# Editing a nanobody against an SseB family protein

A tyrosine on a helix is the only aromatic residue at this site on the target, an SseB family protein. Its surroundings include a leucine-rich loop and several charged and polar side chains.

Target sequence: MLHPSTDIIMNAQQFFAADQSEANLVKLLHAVSVMLQEGAEVLIPTAADAPEGQLLLQTQTTESGLEYMTAYSSKEAYEQGEPCNVISRPLVNYFEAILQMDGIAGIIFNPA

Starting nanobody (VHH): EVQLVESGGGLVQAGGSLRLSCVASGITVLGFPVAWYRQPPGNERDWVATIGDRRTNYADSVKGRFTVSRDNAKNTLYLQMNSLEPEDTATYYCWDIFNDIWGQGTLVTVSS

Predicted complex (target, then binder):
Amino acid sequence: MLHPSTDIIMNAQQFFAADQSEANLVKLLHAVSVMLQEGAEVLIPTAADAPEGQLLLQTQTTESGLEYMTAYSSKEAYEQGEPCNVISRPLVNYFEAILQMDGIAGIIFNPA
Amino acid sequence: EVQLVESGGGLVQAGGSLRLSCVASGITVLGFPVAWYRQPPGNERDWVATIGDRRTNYADSVKGRFTVSRDNAKNTLYLQMNSLEPEDTATYYCWDIFNDIWGQGTLVTVSS
């Protein structure tokens, strides 16, 4: 690999997917913390059927009924996902807004 | 670009009522939280209420007297203030949490 990815979330997710140890979970949490501290932006999928003049953000619902917001941690991650419209915002602002919402269990990064 | 404009402030006698409006211009995210804050003269901004997608939370000092509502079609947030007290005297601001945008404020003065 001549130019490895600089997407620390994608990298940490690959480690955790291969080995779901506590150490690899900590790497993922650390990557999120770094993005928050640096004011890093994420790409946030929007829904096509929003009312005129407004945005509606995509969610995913698990089989157990938990609802999550989604984000792509980089342009590289976004390009590997299904085509969708996105907006870019600092992750910290996204987190703070989500914490004020009922019924949202968290954020899924880089959804399949 | 989101801009917020508060209106409806003025002079009111104790025990009276007043309704404030916060009008958003630009493209907003449907259902995302917006908050009311107030800044009494010479003091820091205090949280008043937050309206999320399904729930509104209030500071203890205003619970039962103030009601927040939202008209998404008009991109407008309302603060209905009843049983006003001199301690409610402040400049009232709305805050779009996701975009981190504050309005310019509207002054409410409650006389005894």

All structures and binding changes here are computed from predicted interfaces, and none is measured. Numbering runs sequentially along each chain and follows no antibody scheme.

Initially, the binder's CDR1 lies along target Q54 and L55, and binder F32 sits among target L57, M69, Y94, A97 and M101. In CDR3, binder F98 meets target I44, I87, R89 and Y94. Each round edits the parent sequence, meaning the best design so far.

## Round 1: D53A

In the presence of D53A, predicted binding appears diminished. Binder D53 in CDR2 rests against target M101, and the alanine variant has no reliable pose. That contact may help steady the starting arrangement. The edit is dropped.

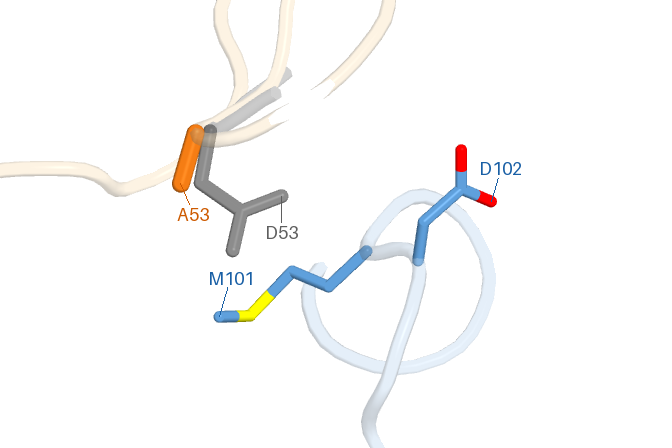
D53A near target M101 and D102, with the old side chain gray, the new one orange and target residues blue. Here and below, any dashes link polar atoms that lie close in one sampled model; a bond that most other predictions lack is treated as absent in the text.

## Round 2: L30G

The L30G variant is predicted to bind more weakly than the parent sequence. Binder L30 in CDR1 lies against target P51 and Q54 and makes a backbone hydrogen bond with L55. Glycine removes the side chain and loosens the loop, which may be why no convincing pose emerges. The parent sequence stands.

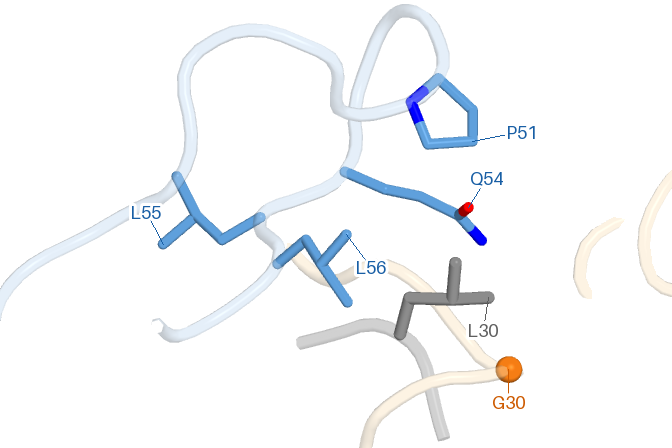
L30G overlaid on the parent pose, with target P51, Q54, L55 and L56.

## Round 3: L30G+F32D

After L30G+F32D, the binder shows a large predicted gain in affinity over the parent sequence. Binder G30 keeps the backbone bond to target L55, while D32 gives up the phenylalanine's hydrophobic contacts and only grazes L55.

The pose shifts. Binder I27 and T28 lose their contacts with the target loop, but framework Y37 now hydrogen-bonds to target E96 and Q100, and framework W47 to Q100. Since L30G alone is unfavorable, F32D makes the difference in this background, though it is untested by itself. Removing the ring plausibly lets the nanobody settle differently against the helix. Both edits carry forward.

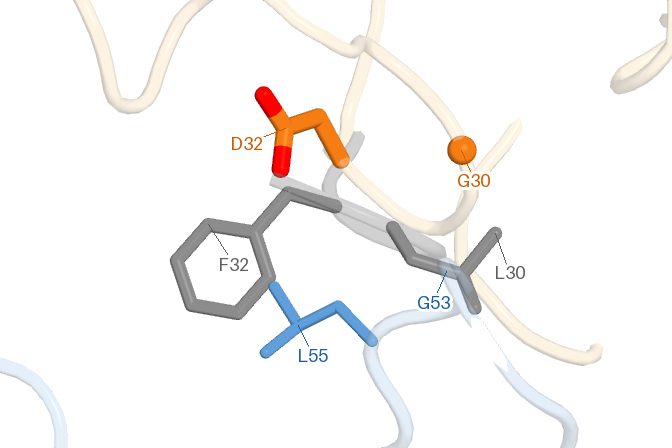
L30G+F32D near target G53 and L55, with the old binder overlaid on the new pose.

## Round 4: D32V+N57H

With D32V+N57H, modelled binding appears greatly diminished, and the pose is uncertain. Binder D32 has little contact to lose, but N57 in CDR2 hydrogen-bonds to the target's Q100 backbone and touches D102. Histidine may miss that geometry, or valine may disturb CDR1. Neither is kept.

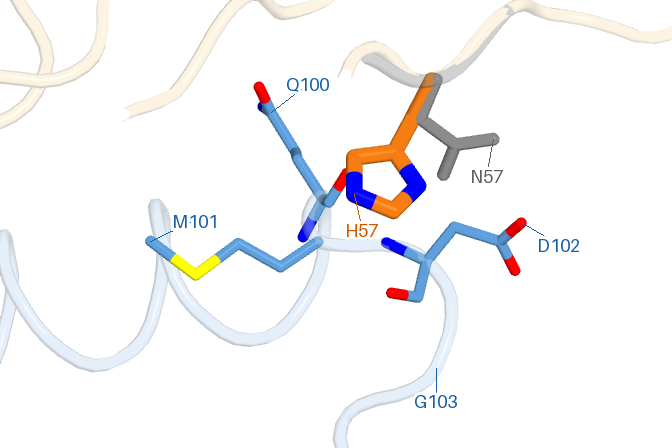
N57H overlaid on the parent pose, with target Q100 through G103.

## Round 5: N99Q

For the N99Q variant, computed binding is on par with that of the parent sequence. Either amide at this CDR3 position only brushes target R89, so the extra methylene seems to change little. Binder N99 stays.

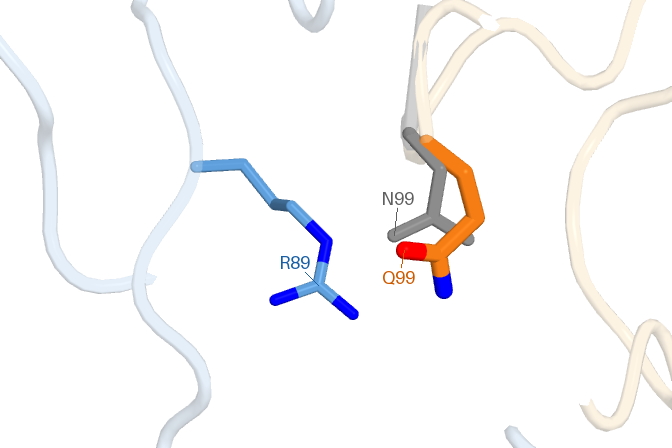
N99Q beside target R89.

## Round 6: R55T

After R55T, the binder is expected to show a large loss in affinity. Binder R55 in CDR2 forms a salt bridge with target E67, lies along M101 and I104, and hydrogen-bonds to the D102 backbone. Short, neutral threonine probably cannot cover these roles, and no dependable pose is found. R55 stays.

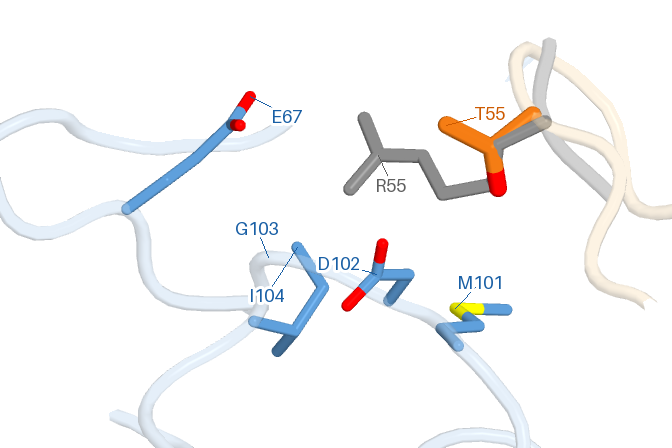
R55T with target E67, M101, D102 and I104.

## Round 7: G31D+P33L

In the presence of G31D+P33L, predicted binding appears sharply reduced. In CDR1, G31 skims target Q54 and L55, and P33 rests on target A97. Both replacements add bulk and could crowd the interface, but the variant cannot be placed reliably and their effects cannot be separated. Both are discarded.

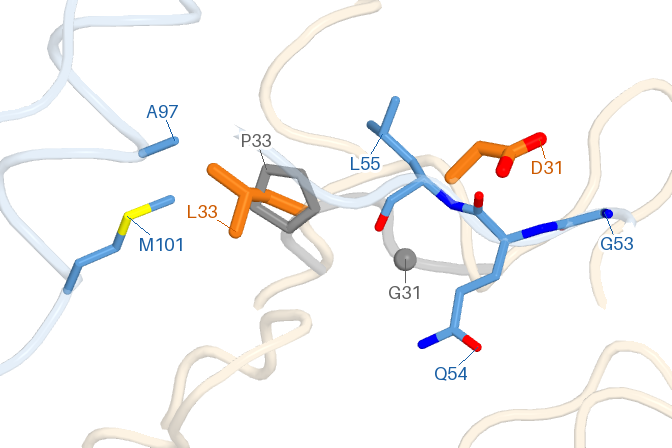
G31D+P33L overlaid on the parent pose, with target Q54, L55 and A97.

## Round 8: F98Y+D100L

The F98Y+D100L variant is modelled as binding far more weakly than the parent sequence, with no settled pose. Binder F98 fills a pocket formed by target I44, L55, L57, I87, R89, Y94 and A97, whereas binder D100 hardly reaches target N93. Burying a hydroxyl in that largely nonpolar pocket could be costly, though the leucine may also contribute. Neither carries forward.

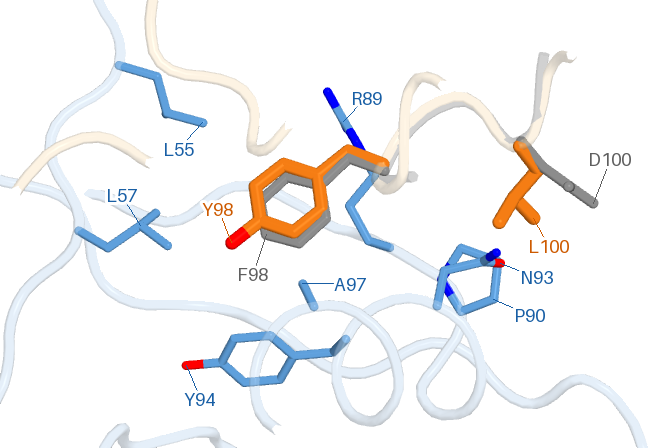
F98Y+D100L overlaid on the parent pose, with target L55, L57, R89, N93 and Y94.

## Round 9: R54Y+I97T

After R54Y+I97T, predicted affinity falls steeply. Binder R54 in CDR2 contacts target L56 and hydrogen-bonds to the L57 backbone. Binder I97 in CDR3 lies against target N93, E96 and A97, with its backbone bonded to N93. The variant has no clear pose, perhaps from losing arginine's hydrogen-bond donors, isoleucine's nonpolar surface, or both. The pair is dropped.

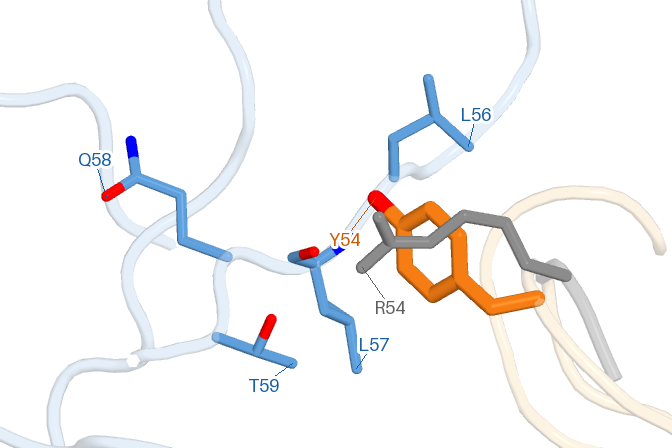
R54Y overlaid on the parent pose, with target L56 through T59.

## Round 10: D53R

With D53R, computed binding appears greatly diminished. In the current pose, binder D53 sits against target L56 and hydrogen-bonds to the L57 backbone. Arginine may be too long here, and it adds positive charge beside binder R54 and R55. No trustworthy pose results, so the edit is dropped.

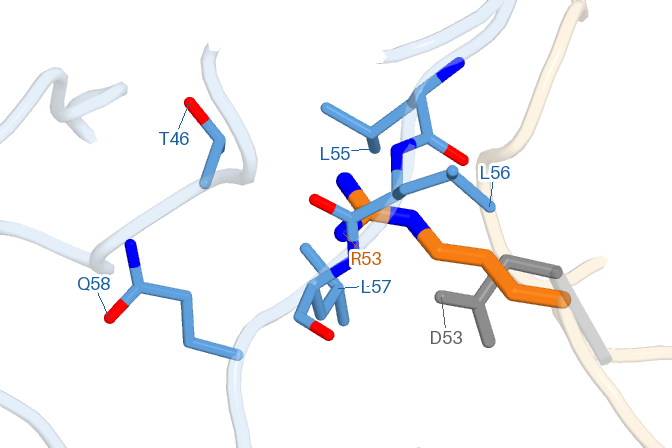
D53R overlaid on the parent pose, with target T46, L56 and L57.

## Round 11: D100E

The D100E variant has weaker predicted binding than the parent sequence. The longer CDR3 side chain now touches and hydrogen-bonds to target N93, and binder N72 gains a bond to target Q54. However, binder I97 loses its backbone bond to N93. The new contacts may be worth less than the one displaced, and D100 stays.

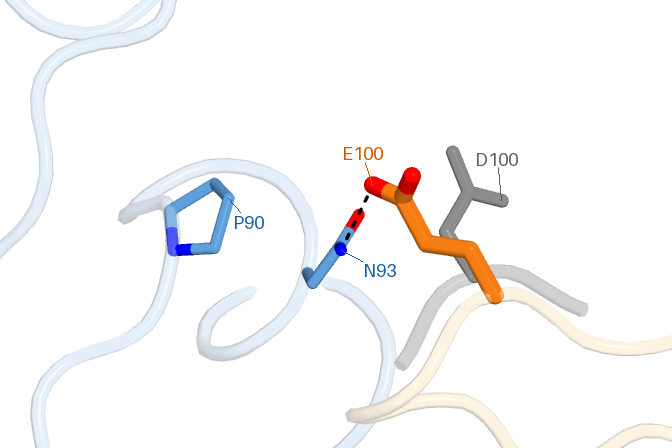
D100E with target P90 and N93.

## Round 12: D53K

After D53K, the binder shows a large modelled loss in affinity. Aspartate's contacts with target L56 and L57 give way to an uncertain pose. Lysine echoes arginine, suggesting that a long, positive side chain fits poorly here. The parent sequence is unchanged.

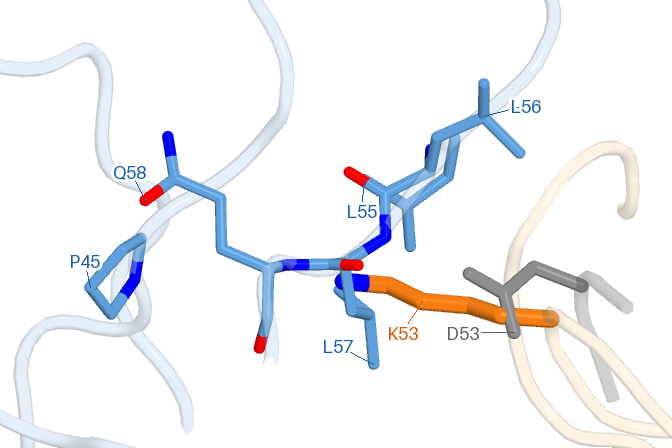
D53K overlaid on the parent pose, with target P45, L56 and L57.

## Round 13: I97V

In the presence of I97V, predicted binding appears much diminished. Valine keeps the backbone bond to target N93 and still touches N93 and A97, but no longer reaches E96. Binder Y37 also loses its hydrogen bond to E96. Isoleucine's extra carbon apparently supports both packing and a nearby polar contact, so I97 stays.

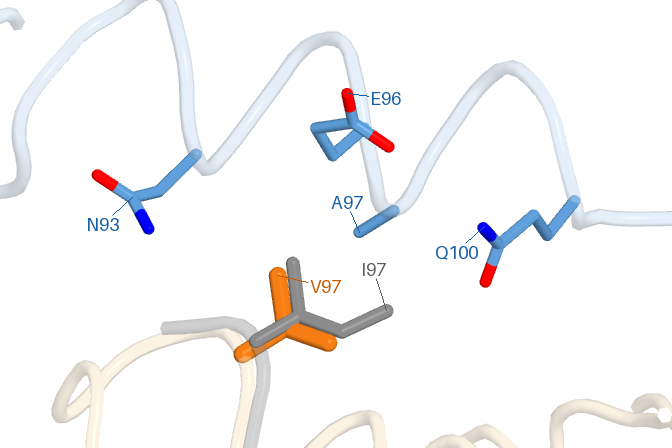
I97V with target N93, E96, A97 and Q100.

## Round 14: G31W+F98S

The G31W+F98S variant is expected to bind far more weakly than the parent sequence, and its pose is unresolved. Serine would leave the pocket around target Y94 mostly empty, while tryptophan could crowd target Q54 and L55. Either might explain the result, and neither is kept.

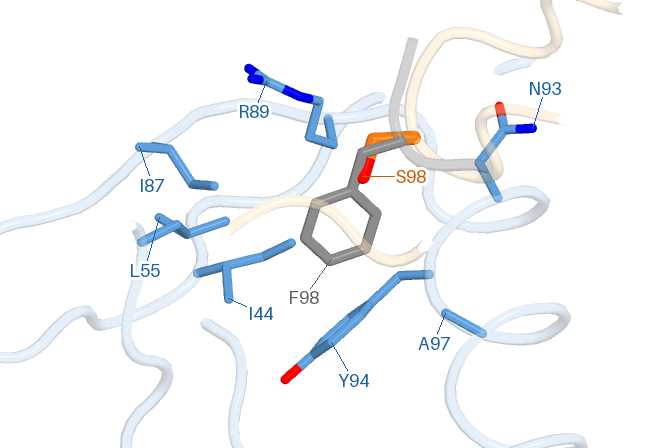
F98S overlaid on the parent pose, with target I44, L55, R89 and Y94.

## Round 15: D53E+R54I

After D53E+R54I, computed affinity drops far below that of the parent sequence. Both original CDR2 residues contact target L56 and hydrogen-bond to the L57 backbone. Glutamate's added length or isoleucine's branched, nonpolar side chain could upset that fit. The variant finds no firm pose and is dropped.

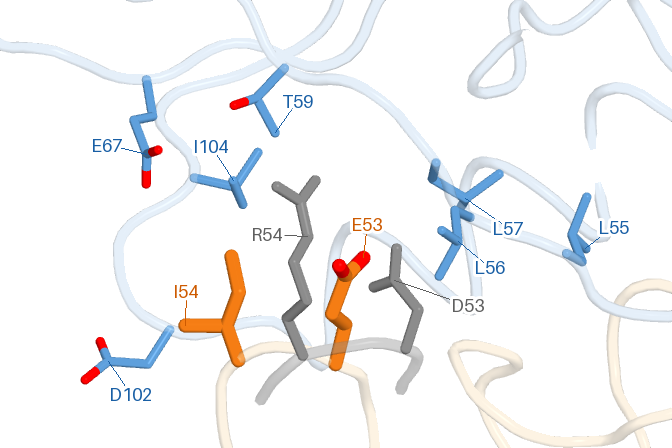
D53E+R54I with target L55, L56, L57, T59 and E67.

## Round 16: F98K

With F98K, modelled binding appears severely diminished, and the binder cannot be placed with confidence. This edit isolates binder position 98. A flexible, charged chain probably substitutes poorly for a ring among target I44, L55, L57 and Y94, especially beside positive R89. F98 stays.

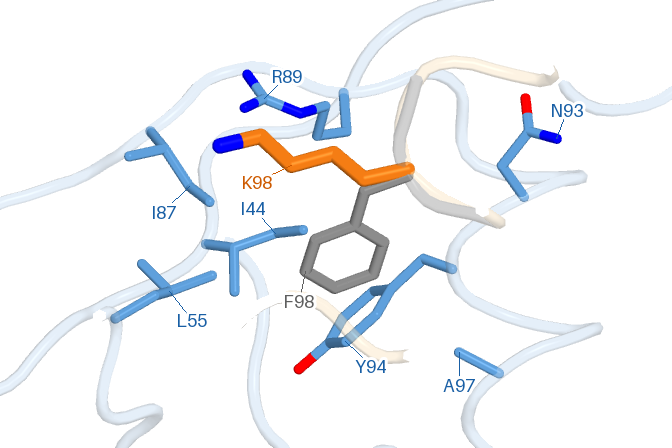
F98K overlaid on the parent pose, with target I44, L55, R89 and Y94.

## Round 17: P33G

The P33G variant is predicted to bind more strongly than the parent sequence. Glycine gives up proline's contact with target A97 and makes no lasting contact itself. However, binder D32 now hydrogen-bonds backbone to backbone with target L55 and also bonds to the L57 backbone, while binder T28 meets target Q54.

In exchange, binder G30 and D53 lose their bonds to target L55 and L57 respectively, and binder R54 leaves target L56. Glycine's flexibility plausibly lets CDR1 align better with the target loop. P33G carries forward.

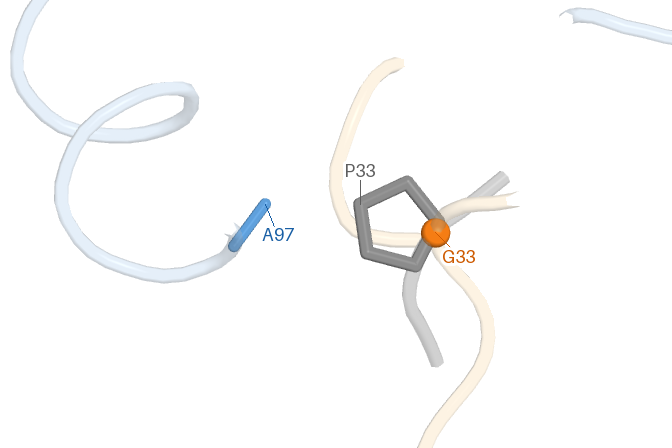
P33G beside target A97.

## Round 18: F98H+D100I

After F98H+D100I, the binder shows a large predicted loss in affinity and adopts a different pose. Binder H98 only grazes target L57. Binder I100 takes over much of the phenylalanine's place, touching target L57, R89, N93, Y94 and A97 and bonding through its backbone to R89. This substitute arrangement seems to compensate poorly, though neither edit is isolated. Both are dropped.

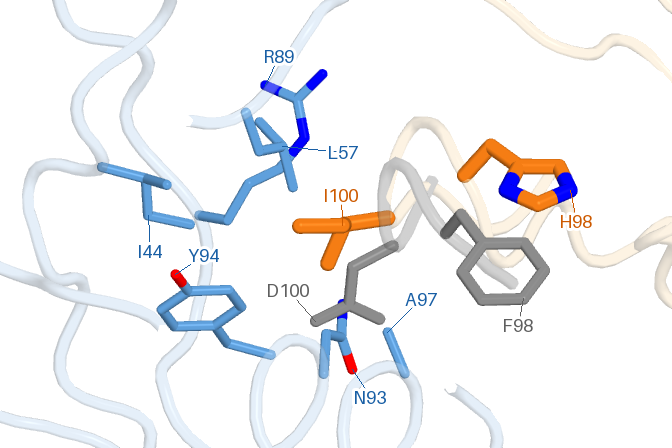
F98H+D100I near target L57, R89, N93 and Y94, with the old binder overlaid on the new pose.

## Round 19: D53A

In the presence of D53A, predicted binding appears enhanced. Alanine only skims target L56, where aspartate sits more closely. Binder T28 trades its contact with target Q54 for a backbone hydrogen bond to G53. At target Q100, binder W47 loses a hydrogen bond and T50 loses packing.

The same edit is unfavorable in round 1, but the pose has since shifted and binder D32 now bonds to the target's L57 backbone. D53 may therefore have become a charge that is costly to bury and offers little in return. D53A is kept.

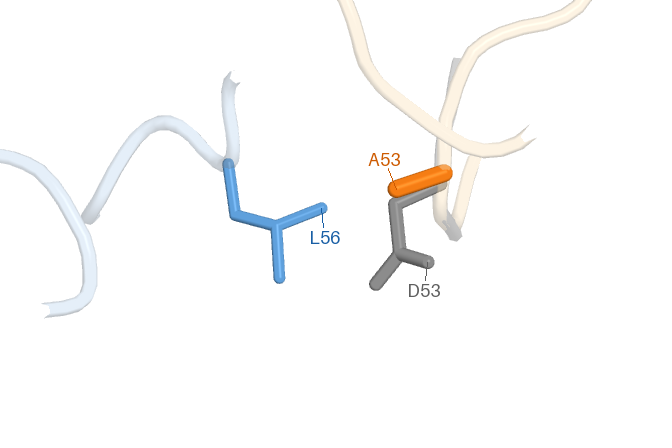
D53A beside target L56.

## What this target wants from a binder

The best design is L30G+F32D+P33G+D53A, with a confidently modelled interface and far better predicted binding than the start.

Final sequence: EVQLVESGGGLVQAGGSLRLSCVASGITVGGDGVAWYRQPPGNERDWVATIGARRTNYADSVKGRFTVSRDNAKNTLYLQMNSLEPEDTATYYCWDIFNDIWGQGTLVTVSS

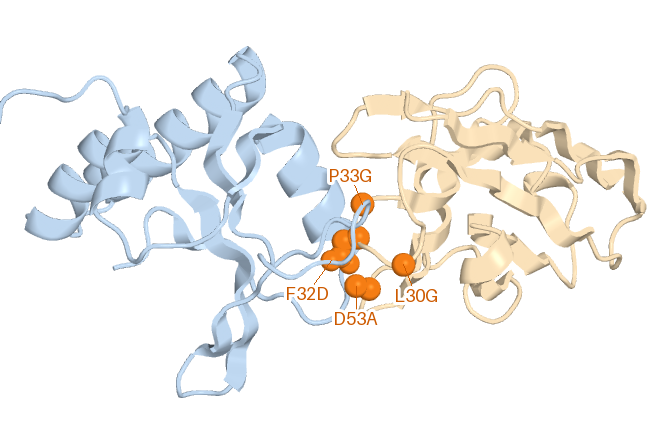
The final complex, with the target pale blue, the binder pale orange and side chains that differ from the start as orange spheres.

The predictions favor phenylalanine at binder position 98, filling the pocket around target Y94, and isoleucine at 97 against the helix. They also favor arginine at binder 55, which pairs with target E67 while contacting M101 and the D102 backbone. Binder Y37, W47, T50, N57 and W95 add contacts around target E96 and Q100, although none is tested alone.

Along target G53 to L57, the predictions favor hydrogen bonds to the backbone, supplied by binder T28 and D32 from a CDR1 with glycines at 30 and 33. Once that arrangement is in place, a small neutral residue suits binder 53.

On the binder, they disfavor long positive side chains at 53, lysine at 98, threonine at 55 and even the modest trim to valine at 97. Glutamate at 100 is also best avoided, since its new contact with target N93 comes with the loss of a backbone hydrogen bond.